# Designing a minibinder for a YdhG-like protein

The target is a YdhG-like domain-containing protein from Alphaproteobacteria.

Target sequence: MSDKVDAYIAALDGWQADTARLLRQEIAAAGDLAEDFKWGHPIWSAGGAVCLFKSFKSHMTFAFWRGAQLTDLDPRLEPGGSFNMAAIKLTGPDQITSNEVGRLVAAAIALNREHGDPMKTARA

Starting binder: RRRIRRILRELYRAIIRHPEAFFYHLFGSGEDEDVEPPRRYIRRLFRRLRRLGVSGNQALILLFDLDDEFARELAQ

All structures and binding effects here are computed, not measured, and may be mistaken.

1. What does Ile61→Glu + Leu74→Asp do in binder helix 4, where Ile61 touches target Met119 and Leu74 has no lasting contact? The ranking hardly moves, so the starting design remains the current lead. Glu61 keeps that contact, reaches target Lys120 and forms a salt bridge with target Arg123, while Asp74 stays unengaged. Binder Asn57 loses its hydrogen bonds to the target, perhaps offsetting the gains.

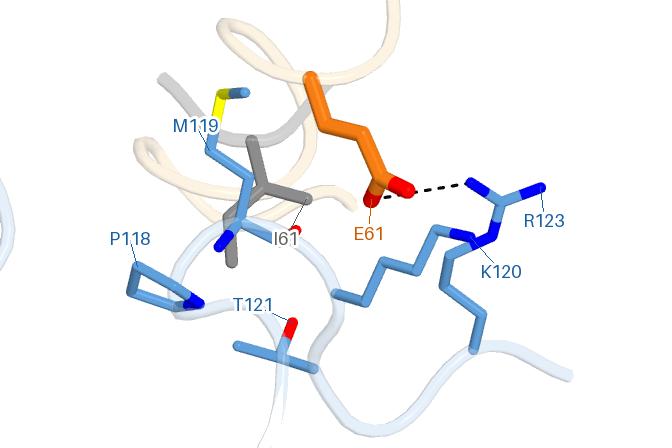
Ile61→Glu near target Met119, Lys120 and Arg123, with the old side chain gray, the new one orange and target residues blue. Throughout, dashed lines are the polar contacts of just the one model drawn; some don't hold up in repeat predictions, and the text doesn't count them.

2. How does Asn57→Val + Phe64→Ile fare in helix 4? Asn57 touches target Phe83 and hydrogen-bonds to the backbone on either side of it, while Phe64 lies against target Lys38, Ile43, Trp65 and Met119. The pair ranks lower and is dropped. Val57 meets target Phe83 and Ala122 without those bonds, and Ile64 reaches only target Trp39 and Met119. Either loss could be responsible.

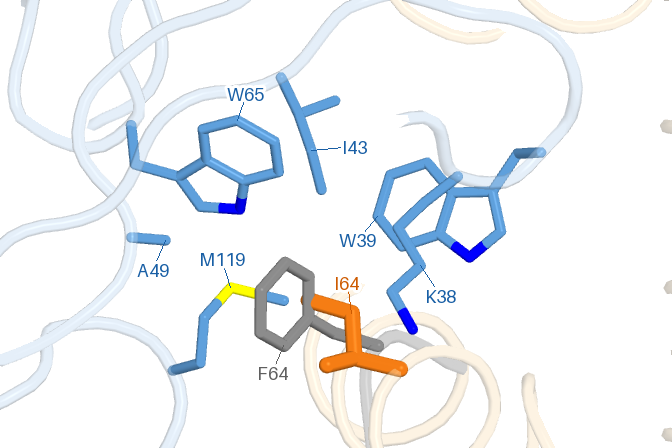
Phe64→Ile among target Lys38, Trp39, Ile43, Trp65 and Met119.

3. What about Ile61→Ala + Phe64→Asp, replacing two binder residues that rest on target Met119? This is predicted to weaken binding and is set aside. The variant cannot be placed reliably on the target, but shrinking one hydrophobic side chain and charging the other plausibly costs nonpolar contact.

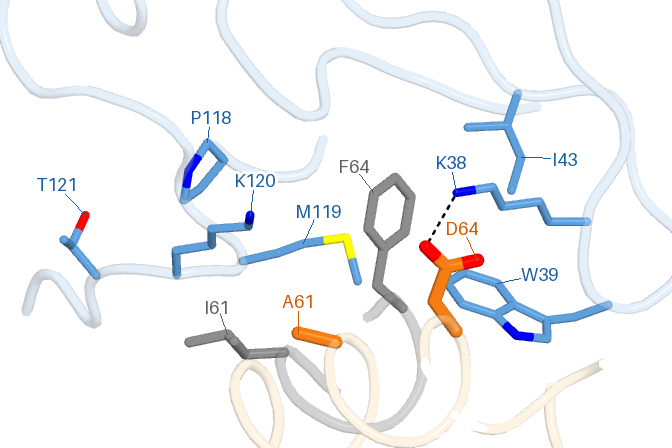
Ile61→Ala + Phe64→Asp near target Lys38, Trp39, Ile43 and Met119.

4. Does Ile61→Arg alone, at the same contact with target Met119, make a difference? It ranks higher and becomes the current lead. Arg61 still touches that methionine and adds a salt bridge to target Asp117. Its long stem and positive tip seem to suit these neighbours, even though binder Asn57 loses its hydrogen bonds to the target.

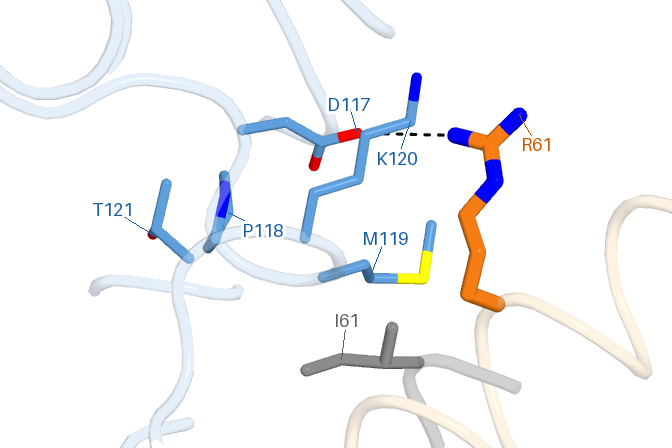
Ile61→Arg beside target Asp117 and Met119.

5. What follows from Phe27→Gln + Phe64→Glu? Phe27, in binder helix 2, covers target Ala63, Met85, Ala86 and Ala87, and Phe64 now meets target Lys38, Trp39, Ile43 and Met119. The variant ranks far lower and is discarded. Its binding geometry is uncertain. Polar groups probably suit these largely nonpolar patches poorly, though the two effects cannot be separated.

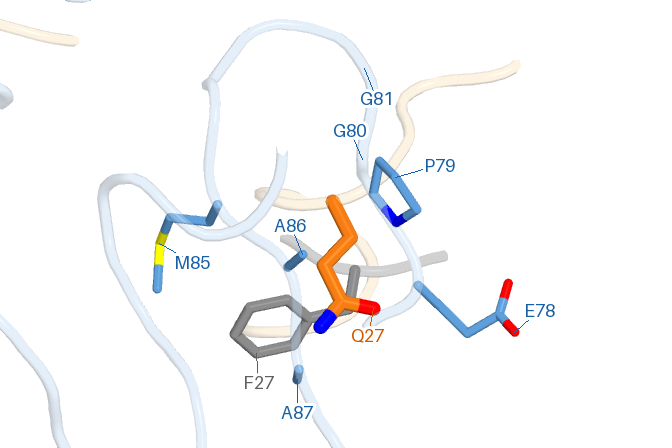
Phe27→Gln near target Met85, Ala86 and Ala87.

6. How does helix 2 respond to Pro19→Ile, where the proline sits against target Lys54 and Phe56? The substitution is predicted to weaken binding, so proline stays. Ile19 touches target His41 and Lys54 but leaves Phe56, and the backbone of binder Leu63 loses a hydrogen bond to target Trp39. Proline's compact, rigid ring may fit here more closely.

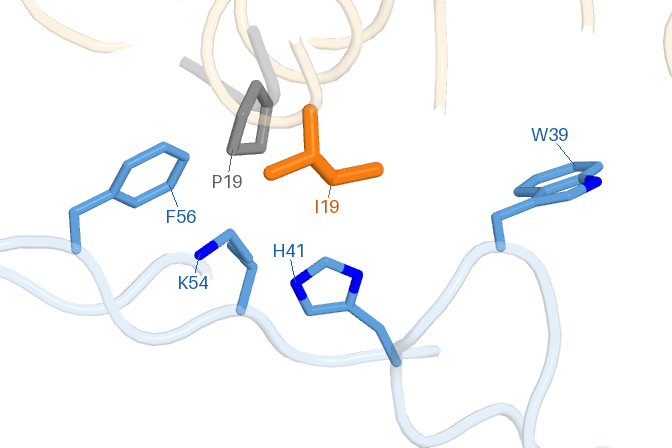
Pro19→Ile with target His41, Lys54 and Phe56.

7. And Pro19→Ala + Asp67→Glu? Besides that proline, this replaces a helix 4 aspartate that touches target Lys38 and hydrogen-bonds to the backbone of target Trp39. It ranks lower than the current lead and is not kept. Glu67 retains those contacts and adds a hydrogen bond to the tryptophan, whereas Ala19 only grazes target Lys54 and Phe56. Losing proline is a plausible cause, given round 6, but is not isolated here.

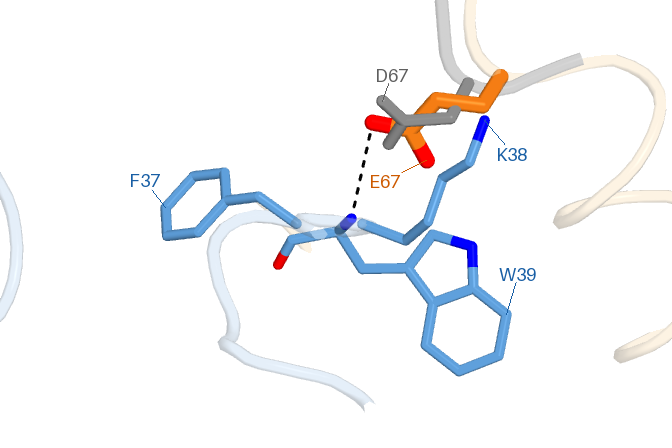
Asp67→Glu beside target Phe37, Lys38 and Trp39.

8. What happens with Phe64→Trp + Asp67→Asn, at two binder positions that both contact target Lys38 and Trp39? The pair is predicted to strengthen binding, and both substitutions join Arg61 in the current lead. Trp64 holds the phenylalanine's contacts and extends to target Ser45, Ala49 and Trp65, while Asn67 behaves as the aspartate did. The larger ring probably fills the site more fully, although neither substitution is tested alone.

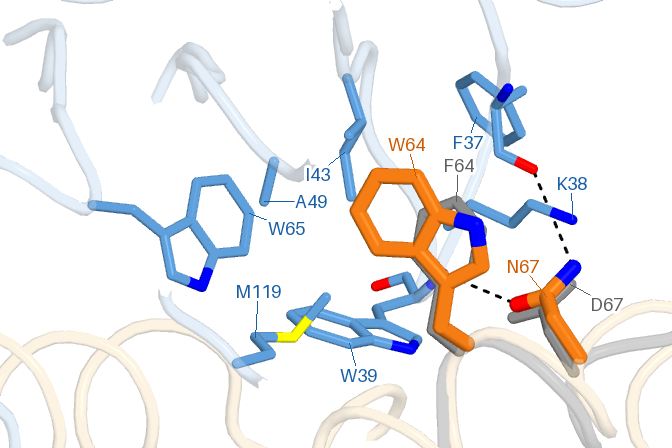
Phe64→Trp + Asp67→Asn among target Lys38, Trp39, Ala49 and Trp65.

9. Where does Tyr12→His + Glu20→Tyr land? Tyr12 in binder helix 1 brushes target Trp39, and Glu20 in helix 2 leans on target Phe56. The design ranks lower, and both original residues stay. His12 finds no stable partner, and Tyr20 still meets target Phe56, but binder Pro19 no longer does. The new ring may crowd the proline, or Tyr12's light contact may matter.

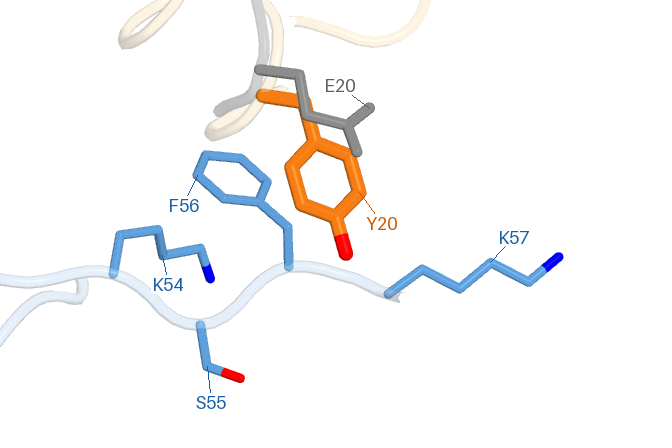
Glu20→Tyr near target Lys54 and Phe56.

10. What is the effect of Gly56→Pro in helix 4, where the glycine just reaches target Phe83? Predicted binding is essentially unchanged, and the current lead stands. Pro56 makes fuller contact with that ring, which apparently adds little.

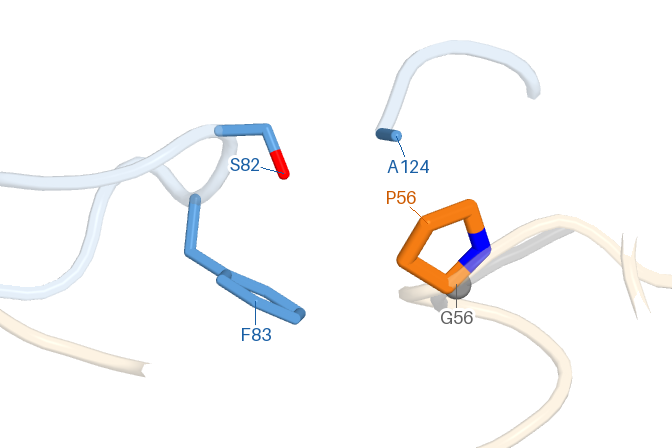
Gly56→Pro beside target Ser82 and Phe83.

11. How does Ile16→Gln + His25→Tyr compare? Ile16 in binder helix 1 presses against target Trp39, while His25 in helix 2 skims target Phe83. This pair ranks lower and is left behind. Tyr25 settles against the phenylalanine, but Gln16 makes only glancing contact with target Trp39 and Gly40. Losing hydrophobic cover on the tryptophan may outweigh the gain.

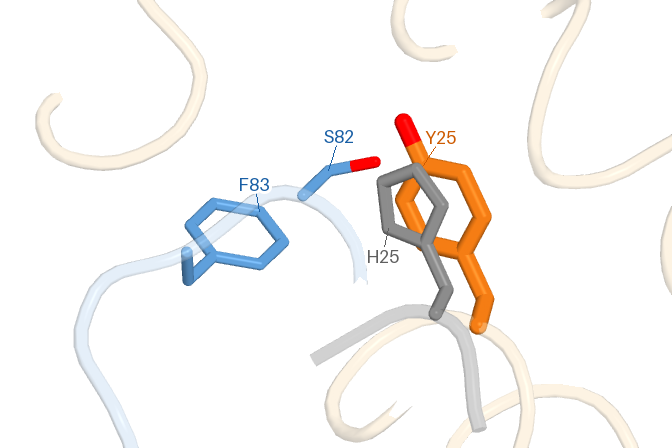
His25→Tyr with target Ser82 and Phe83.

12. What comes of Phe70→Leu, at a helix 4 position with no persistent target contact? It ranks about level and is not adopted. Leu70 is equally unengaged, which probably explains the result, although binder Tyr12 now rests on target Trp39.

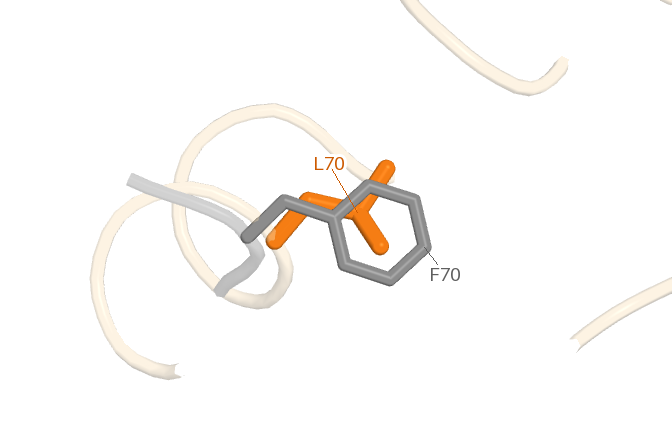
Phe70→Leu, with no target residue near enough to draw.

13. What does Glu20→Met + Leu63→Asp bring? Binder Glu20 touches target Phe56, and Leu63 in helix 4 lies against target Trp39 while its backbone hydrogen-bonds to it. The pair is predicted to weaken binding greatly and is rejected. No dependable arrangement of the complex emerges. A charge beside the tryptophan is a reasonable suspect, but Met20 could contribute.

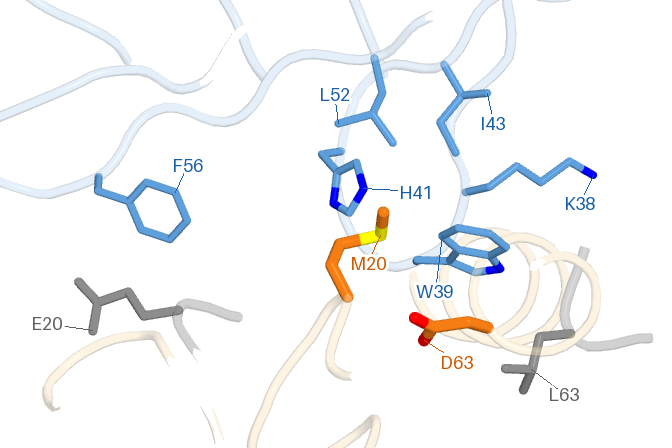
Glu20→Met + Leu63→Asp overlaid on the earlier design's pose, with target Trp39, His41 and Phe56.

14. How about Leu60→Asn, where the helix 4 leucine spans target Trp39 and Phe83? The variant ranks much lower, so leucine remains. Asn60 touches only the phenylalanine, and binder Pro19, Phe27 and Leu63 also lose interactions. A hydrophobic link between the two target rings appears to help seat the whole binder.

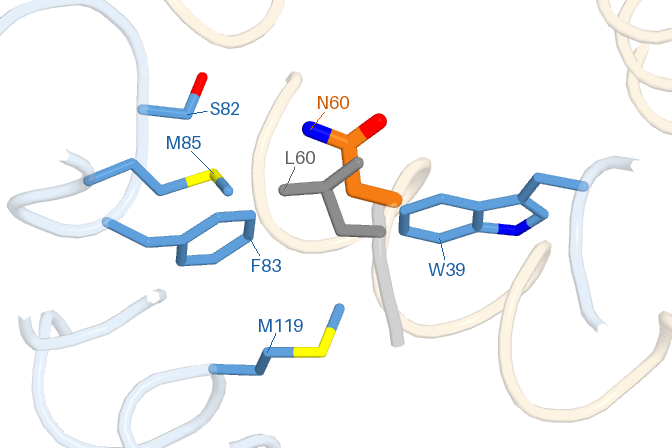
Leu60→Asn near target Trp39, Phe83 and Met85.

15. What results from Trp64→Gln, at the binder's broad contact around target Trp39, Ile43 and Trp65? It is predicted to weaken binding sharply, and Trp64 is retained. Gln64 reaches target Lys38, Trp39 and Met119 but misses Ile43, Ser45, Ala49 and Trp65, and binder Arg61 ends up near the like charge of target Lys120. Together with earlier rounds, this suggests that the site favors a large aromatic ring.

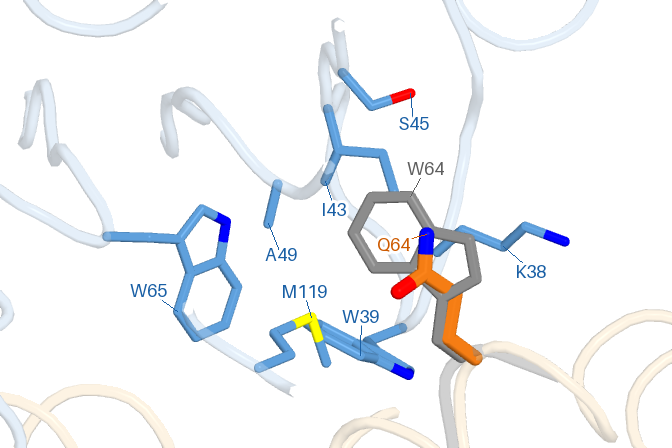
Trp64→Gln among target Trp39, Ile43, Ser45, Ala49 and Trp65.

16. How does Phe23→Glu + Asn57→Leu turn out? Phe23 in binder helix 2 contacts target His41, Leu52, Lys54, Phe56 and Thr61, while Asn57 now touches target Met119. The design ranks far higher and takes over as the current lead. Glu23 hydrogen-bonds to target His41 and Thr61 and stays against Phe56. Leu57 meets target Phe83, and binder Ile15 gains contact with target Trp39. Glutamate may satisfy polar groups that phenylalanine merely covered, while leucine suits an aromatic neighbour, but their shares of the gain are unknown.

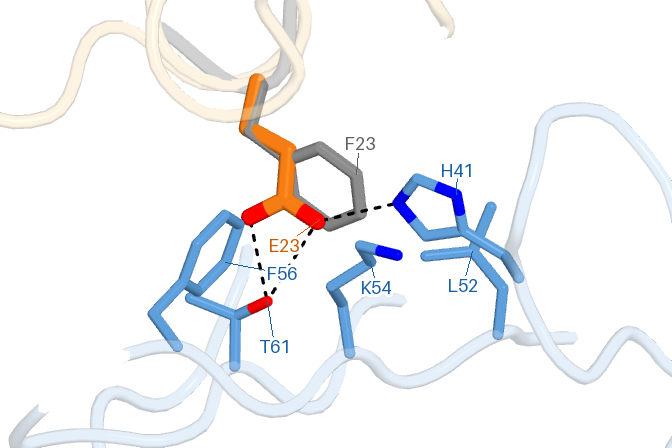
Phe23→Glu with target His41, Phe56 and Thr61.

17. What does Ala14→Phe + Gly56→Pro do, given that Ala14 in binder helix 1 has no regular partner and Gly56 only brushes target Phe83? The ranking is much the same, and neither is carried forward. Phe14 stays out of the interface, and Pro56 again rests on the target ring. Small gains may be balanced by losses, including the salt bridge from binder Arg61 to target Asp117.

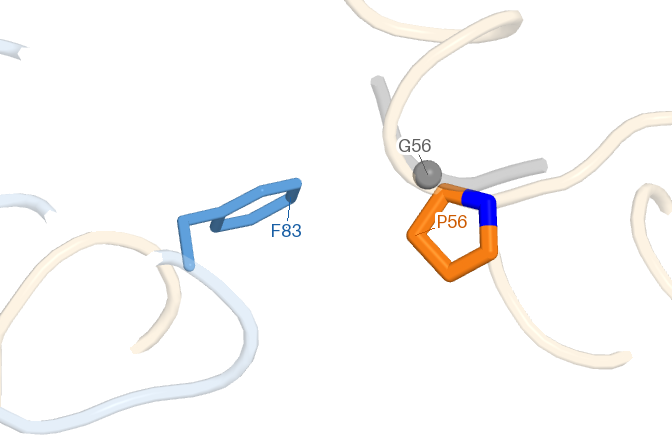
Gly56→Pro beside target Phe83.

The best design overall comes from round 16 and carries Phe23→Glu + Asn57→Leu + Ile61→Arg + Phe64→Trp + Asp67→Asn. It ranks far higher than the start, and its interface is predicted with confidence.

Final binder: RRRIRRILRELYRAIIRHPEAFEYHLFGSGEDEDVEPPRRYIRRLFRRLRRLGVSGLQALRLLWDLNDEFARELAQ

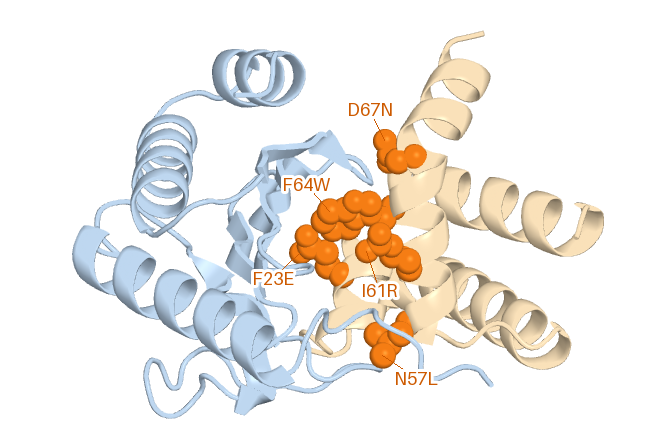
The whole final complex, with the target pale blue, the binder pale orange and side chains that differ from the start as orange spheres.

The predictions favor a binder that covers target Trp39 and Phe83 with hydrophobic side chains. Binder Leu60 spans both, with Ile16, Phe22 and Leu63 on the tryptophan and Leu26 and Leu57 on the phenylalanine. They also favor a large aromatic at binder position 64, compact proline at 19, and arginine at 61 within reach of target Asp117. Paired substitutions give less direct support for binder Phe27 on the nonpolar patch around target Met85, and for a hydrogen-bonding glutamate at 23 facing target His41 and Thr61.

Designs that put polar or charged residues at binder positions 16, 27, 60, 63 or 64 rank lower, so these are best avoided, most clearly at 60 and 64. Little predicted benefit comes from proline at 56 or from the substitutions tried outside the interface at 14, 70 and 74.